User: The target is a DUF2147 domain-containing protein from Algimonas, possibly just one domain of it.

Target sequence: MKLLVIAFALSAASAPAFASDSVHGLWLTEAGTGTVRVADCGDGTPCGIIETAEIPDGEPATDVNNADPAKRNEPIIGLTMLDGFEQSGDKWKKGRIYNPEDGKSYKSSIQLDDDPGVLKVKGCIAFLCQTQRWTRVEE

The binder is a nanobody, numbered sequentially along its chain, which starts as: QVQLVESGGGLVRTGGSLRLSCAASGSIFSPNIFKWYRQAPGLQREWIATITSGGVVTYASSVEGRFTGSRENEETVYLYLNNLEPEDTAVYYCEVRVPPFGLSYWGQGTQVTVSS

The predicted pose of the binder on its target:
């Protein structure tokens, strides 16, 4: 009575958490001195918020180098460091990266590396560009 | 790859002045930020000044009004120490940082000794 059909589930193995990873997550900066949380700005684009920062003894923990004097008392932790991106495939381009250590913003792009545990963060001023490799912090 | 060399330290009497220099060897990333620190024996390293890429300087309250930082170019900064007191005795260090939150390079330090 009744043949059991052996259904081999082709396990479409759930891709590991990193196979289609976005730029979202908590990222340790290349120097290891701060972490930035990248998440949706509320409009489908990524924002990066400074979550932790190493601040030397005696140095202000506020945005003292900001060009706008009204902003100089704002805490560095919680600042929007990355915003304003436009999507281009797996890359986010034409964004802004703000550096509170210098009080300056740079044109930015961000993209996962081939290793999805690494975020490439590019900053440019005029024709001069630098790329940093931020590493994912496992939570 | 990048080496920083502080110079200009020495022995000076109370009320005296010194000019410290910090110079990077080789090619250094631009724009960059320099910071000055000091460390007295048995104490933690103390931040004293930050010199932004545009040459704007911020100071620790302990030295504001007496110390002046300046930037000559992308590779060289100064710290002018005026009205020195014995408690300013320390090894003075510079650090260069590549924004944003980038790599950091340190000098070996230069000794400042203030006699009474």
């Amino acid at each position: 009575m009744k043949l059991l059909v052996i259904a081999f589930a082709l396990s479409a193995a759930s891709a590991p958490a990193f196979a289609s990873d976005s730029v979202h997550g908590l990222w340790l900066t290349e120097a290891g001195t701060g972490t930035v949380r990248v998440a949706d700005c509320g409009d489908g684009t990524p924002c990066g918020i400074i979550e932790t920062a190493e601040i030397p003894d005696g140095e202000p923990a506020t945005d003292v180098n900001n060009a706008d004097p009204a902003k100089r008392n704002e805490p560095i932790i919680g600042l929007t460091m990355l915003d304003g991106f436009e999507q281009s495939g797996d890359k986010w381009k034409k964004g802004r990266i703000y550096n509170p250590e210098d009080g300056k913003s740079y044109k930015s792009s961000i993209q996962l590396d081939d290793d999805p545990g690494v975020l490439k963060v590019k900053g440019c001023i005029a024709f001069l560009c630098q790329t940093q490799r931020w590493t994912r912090v496992e939570e | 790859q990048v080496q920083l060399v502080e110079s200009g330290g020495g022995l000076v009497r109370t009320g005296g002045s010194l000019r410290l220099s910090c110079a990077a060897s080789g090619s250094i990333f631009s724009p960059n930020i320099f910071k000055w620190y000091r460390q007295a024996p048995g104490l933690q390293r103390e931040w004293i000044a930050t010199i932004t890429s545009g040459g704007v300087v911020t100071y620790a309250s302990s030295v504001e009004g007496r110390f002046t930082g300046s930037r000559e170019n992308e590779e060289t900064v100064y710290l002018y120490l005026n009205n020195l007191e014995p408690e300013d005795t320390a090894v003075y260090y510079c650090e260069v940082r590549v924004p944003p939150f980038g790599l950091s390079y340190w000098g070996q330090g230069t000794q400042v000794t203030v006699s009474s």

What is the site like?

Model: It combines acidic target loops, carrying E59, E101 and D102, with strands bearing I97, K104, Y106, I125 and Q132. All structures and binding effects here are computed by a model rather than measured.

User: Binder S30 in CDR1 has no steady contact, while R97 in CDR3 forms a salt bridge with target E101. Does S30I with R97N leave affinity intact?

Model: No, predicted affinity drops. I30 reaches target L128, but N97 only grazes E101, and binder T50 loses its hydrogen bond to target E59. The missing salt bridge may contribute. Neither substitution is kept.

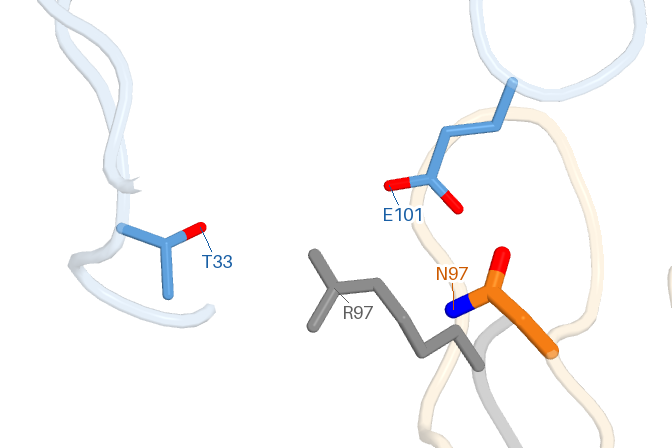
R97N near target T33 and E101, with the old side chain gray, the new one orange and target residues blue. In every panel, a dashed line is a polar contact in that particular model; a bond that most other predictions lack is treated as absent in the text.

User: Binder F101 in CDR3 rests against target T29, I50, M81, P100 and E101. Does the nanobody bind better with R97S and F101W?

Model: No, predicted binding is about the same, so the starting design stays. S97 has no steady contact, while W101 lies against target I50, A53, I76 and M81 and hydrogen bonds to A31 and E101. These contacts may offset the lost salt bridge.

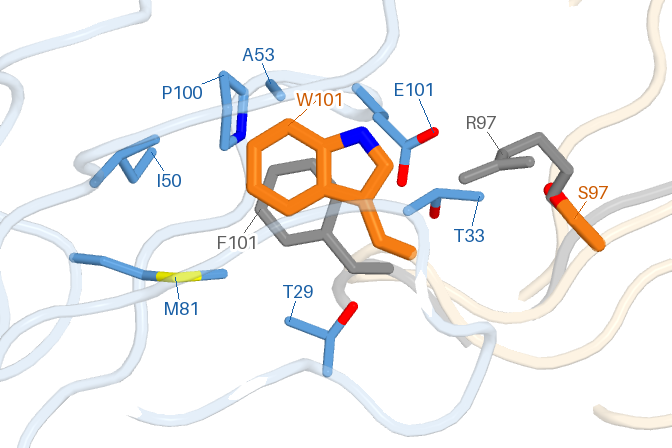
F101W and R97S with target I50, A53, M81 and E101.

User: At those same positions, would R97K with F101V make a stronger or weaker binder?

Model: Neither; the prediction is comparable, and the pair is not kept. K97 preserves the salt bridge, while V101 sits on a different patch, target I97, K122, Q130 and Q132. The loop seems able to settle a hydrophobic side chain in more than one place.

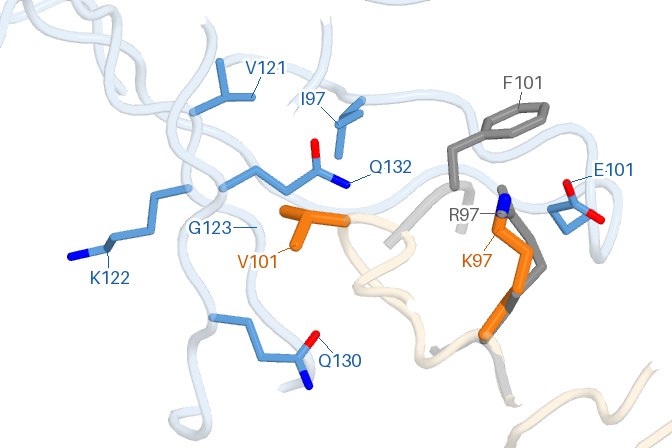
F101V and R97K with target I97, E101, K122 and Q132, the old binder laid onto the new pose.

User: Binder T52 in CDR2 touches target D102, and L103 in CDR3 brushes target E30 and A31. Rate T52I with L103F: helps, hurts, or neutral?

Model: Neutral in the model, so neither carries forward. I52 skims target G58, and F103 skims E30 and Q132. The pose shifts and CDR1 trades some contacts for others, so the extra bulk appears to buy little.

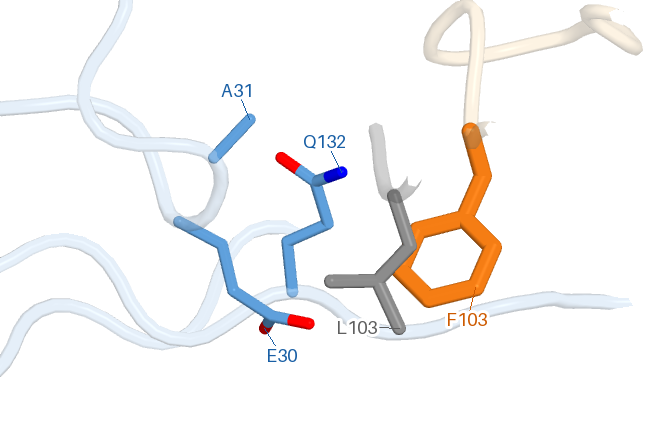
L103F beside target E30, A31 and Q132.

User: Take the binder's unengaged S30 again, and F101 by target I50 and M81. Should S30D with F101Q be avoided?

Model: Yes, predicted binding drops sharply. The model cannot place this variant reliably, so there are no contacts to explain it. Losing a hydrophobic ring and adding negative charge near an acidic site are both possible causes.

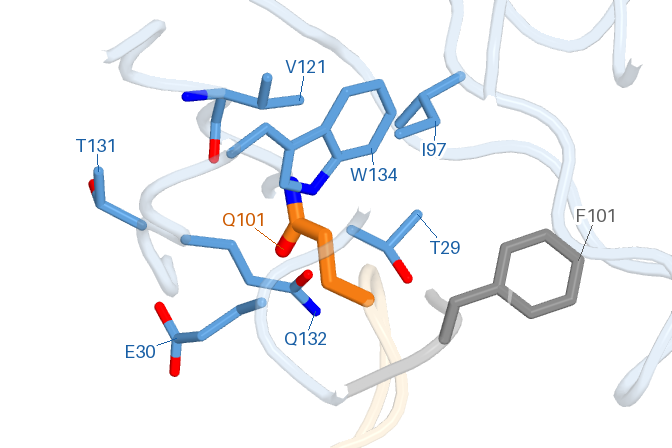
F101Q with target T29, I97, V121 and Q132, the variant laid onto the earlier design's pose.

User: Does S30D leave affinity intact when paired with R97Y, which replaces the arginine bridging to target E101?

Model: No, predicted affinity falls steeply, again without a dependable pose. Tyrosine cannot form a salt bridge, but S30D is common to this variant and the previous one, so the blame cannot be assigned.

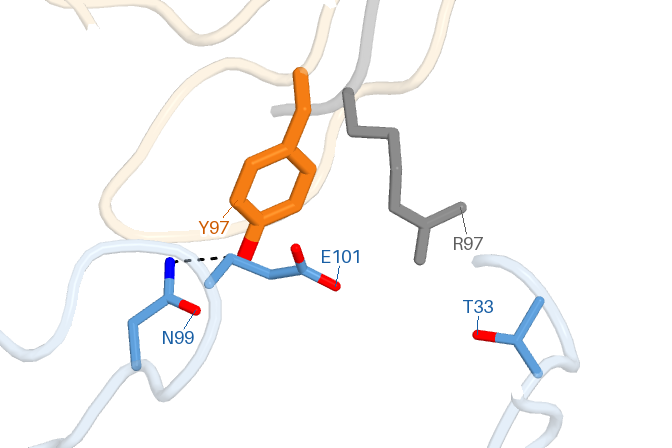
R97Y near target T33, N99 and E101.

User: Binder G102 lightly touches target A31 and Q132, next to F101 on its hydrophobic patch. Is binding better with F101S and G102L?

Model: No, it is predicted to be far worse. S101 hydrogen bonds to target Q130 and Q132, and L102 meets N99, while binder P99 and P100 lose contact with target N99 and I97 respectively. The new polar contacts probably cannot replace the ring's packing, though losing glycine's flexibility could also matter.

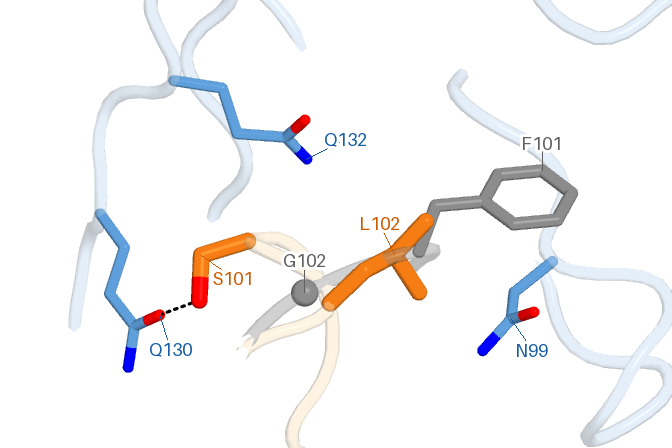
F101S and G102L with target N99, Q130 and Q132, the old binder laid onto the new pose.

User: Binder G54 in CDR2 just reaches target K104. Would G54F, with F101P replacing the ring by target M81, make a stronger or weaker binder?

Model: Much weaker, by prediction. F54 lies against target K104 and P101 against Q132 and W134, while binder T50 and S53 each lose a hydrogen bond. A third consecutive proline may constrain CDR3 too tightly.

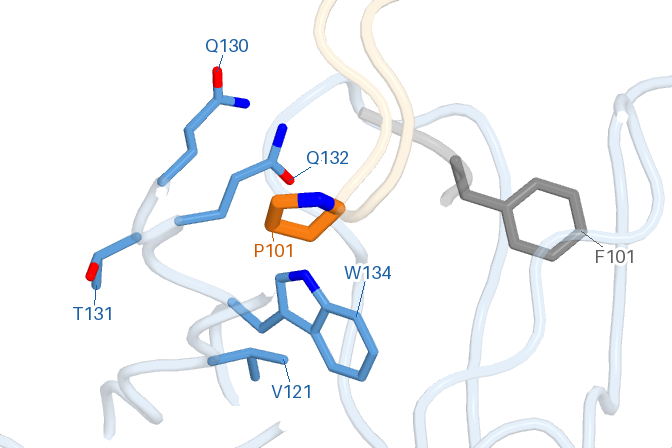
F101P with target Q130, Q132 and W134, the old binder laid onto the new pose.

User: Binder P100 contacts target M81, I97 and N99, and its backbone bonds to Q132. Rate P100S with the neighboring F101Y: helps, hurts, or neutral?

Model: It hurts badly in the prediction, and no trustworthy pose emerges. Proline may be needed to shape the loop, or tyrosine's hydroxyl may be costly to bury. The starting design remains the best design so far.

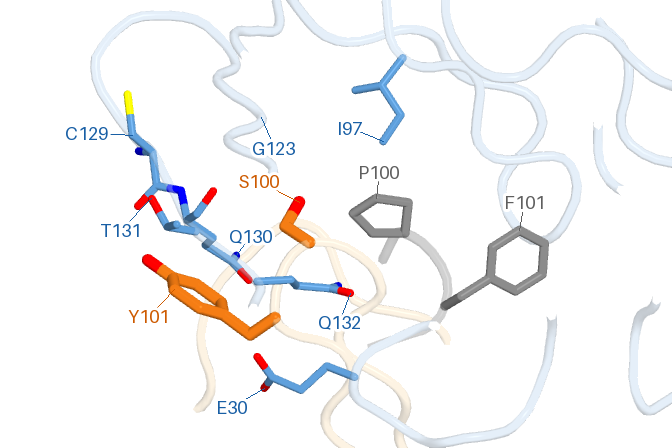
F101Y and P100S with target I97, G123, Q130 and Q132, the variant laid onto the earlier design's pose.

User: Binder G102 and L103 make only glancing contacts, around target A31. Should G102S with L103Q be avoided?

Model: No, it boosts predicted binding and becomes the best design so far. S102 hydrogen bonds to target N99 and E101, while Q103 has no steady partner. Binder P100 gains target G123, I125 and a backbone bond to N99, and binder F101 now sits on the strands. Serine may secure this arrangement, outweighing contacts lost by binder Y37, T50 and S53, but its effect is not separated from that of L103Q.

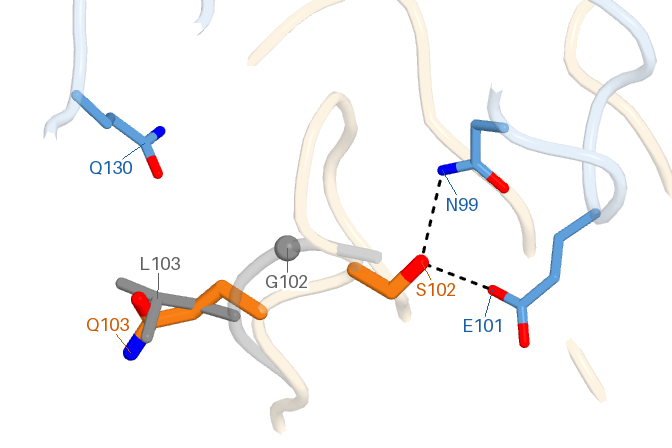
G102S and L103Q with target N99, E101 and Q130, the old binder laid onto the new pose.

User: In this design, binder S30 grazes target I125, and F101 covers target I97, V121, K122, G123, Q130 and Q132. Does S30I with F101K leave affinity intact?

Model: No, computed affinity drops a long way, and the pose is uncertain. Lysine would put a charge on a partly hydrophobic patch near target K122, a plausible cost, although S30I may contribute.

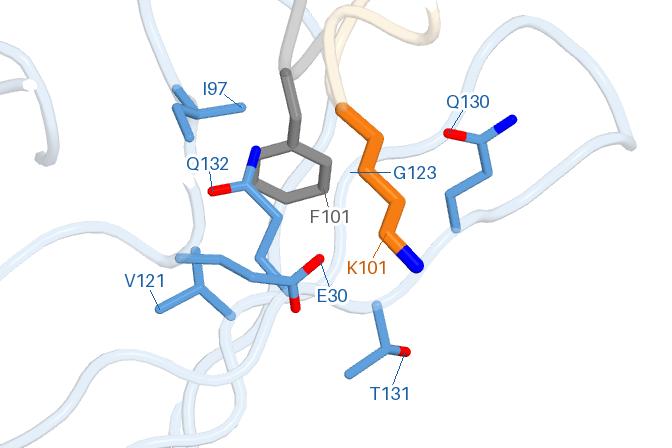
F101K among target I97, V121, G123 and Q132.

User: Binder G54 and V56 currently have no steady contacts. Does the nanobody bind better with G54E and V56R?

Model: Yes, predicted binding is better, and both carry forward. E54 forms a salt bridge with target K104. R56 hydrogen bonds to the backbone of target V64 and lies against R72, despite their like charges. Giving idle CDR2 positions partners probably explains the gain.

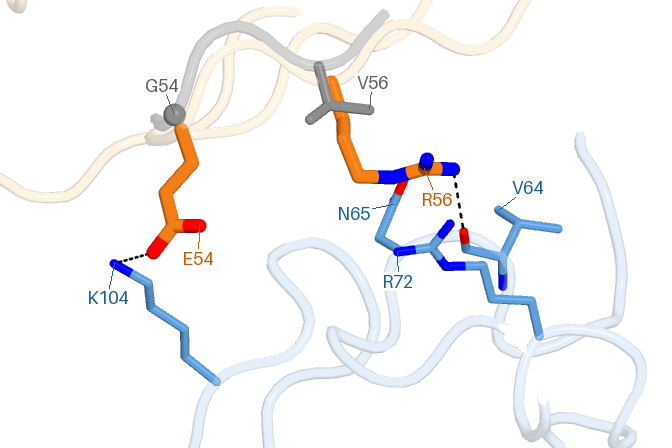
V56R and G54E with target V64, N65, R72 and K104.

User: Binder T52 now touches target N65, and F101 still covers the strand patch. Would T52V with F101Q be stronger or weaker?

Model: Far weaker, the model predicts. V52 keeps the contact with target N65, and Q101 hydrogen bonds to V121, Q130 and Q132, while binder R56 swaps its backbone partner from target V64 to N65. As with serine at 101, hydrogen bonds seem a poor replacement for hydrophobic packing, though T52V may share the cost.

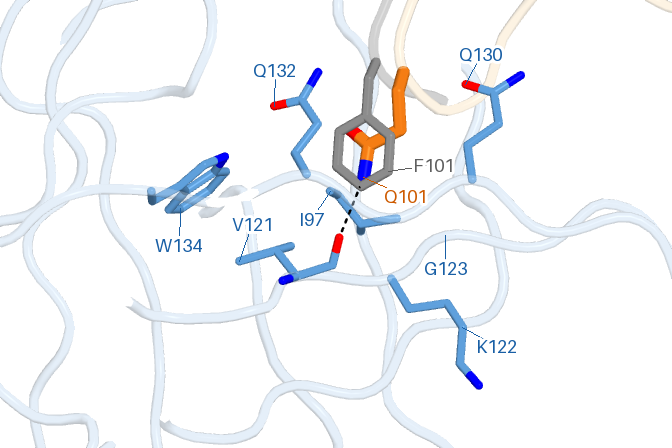
F101Q among target I97, V121, Q130 and Q132.

User: Binder P31 in CDR1 rests on target Y106 and I125, and E54 pairs with target K104. Rate P31A with E54W: helps, hurts, or neutral?

Model: It helps predicted binding, making this the best design so far. A31 retains target I125. W54 spreads over target A67 and K104 and hydrogen bonds to the backbone of D102, while binder Y37 gains a bond to target E59. The broad indole ring may more than repay the lost salt bridge, but P31A could also contribute.

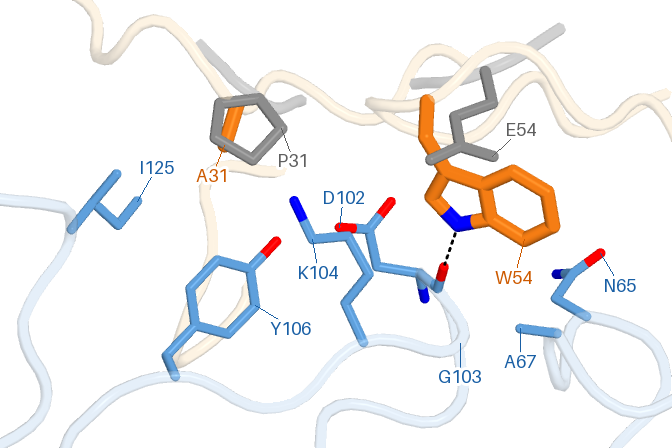
E54W and P31A with target A67, D102, K104, Y106 and I125.

User: Binder R56 engages target V64, N65 and R72, and F101 remains on the strands. Should R56D with F101S be avoided?

Model: Yes, expected binding falls heavily, with no reliable pose to interpret. Aspartate might seem a match for target R72, but any benefit could be hidden by the loss of the phenylalanine.

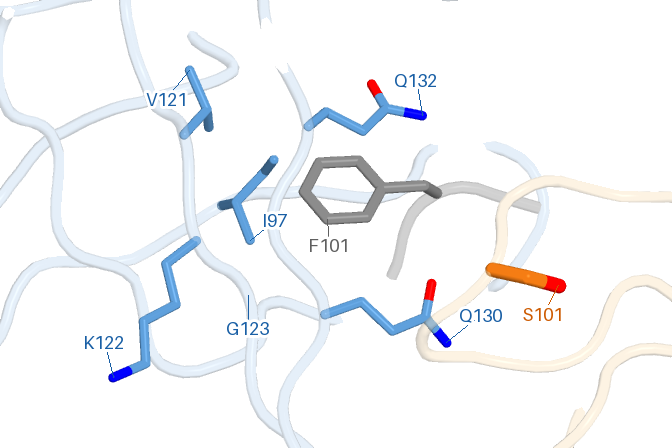
F101S with target I97, V121, K122 and Q132, the variant laid onto the earlier design's pose.

User: Binder I33 in CDR1 contacts target E101 and D102, and T52 contacts target N65 and D102. Does I33M with T52V leave affinity intact?

Model: No, predicted affinity drops, so neither is kept. Both positions retain their partners, but binder S53 loses its hydrogen bonds to target D102, and W54 leaves target A67. Small changes in shape or polarity here may unsettle the neighbors.

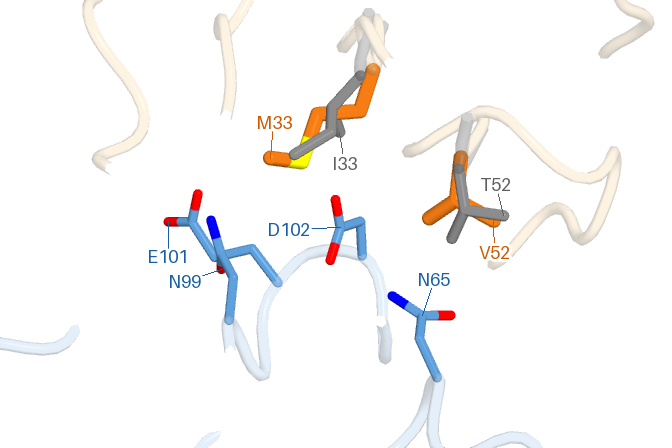
I33M and T52V with target N65, N99, E101 and D102.

User: Which design is best overall?

Model: The one carrying P31A, G54W, V56R, G102S and L103Q, which is predicted to bind far better than the start.

Its sequence: QVQLVESGGGLVRTGGSLRLSCAASGSIFSANIFKWYRQAPGLQREWIATITSWGRVTYASSVEGRFTGSRENEETVYLYLNNLEPEDTAVYYCEVRVPPFSQSYWGQGTQVTVSS

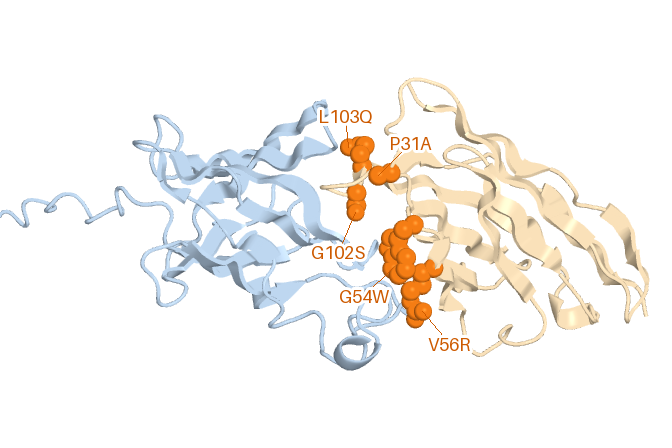
The whole final complex, with the target pale blue, the binder pale orange and side chains that differ from the start as orange spheres.

User: What does this target want from a binder?

Model: Substitutions came in pairs, so preferences at single positions are inferences. In CDR3, the predictions favor prolines at 99 and 100 against target Y106 and I125, a hydrophobic side chain at 101, and a small hydrogen bond donor at 102 for target N99 and E101. Phenylalanine suits 101, and tryptophan and valine are tolerated in variants of the starting design.

At the acidic loops, they favor keeping binder K35 and R97 positive, opposite target E59 and E101, and S53 able to bond to target D102. In CDR2, they favor a large aromatic at 54 over target A67 and K104, and a long donor at 56 reaching the backbone of target V64.

They disfavor the variants with serine, glutamine, lysine, tyrosine or proline at binder 101, as well as those with aspartate or isoleucine at 30 or valine at 52.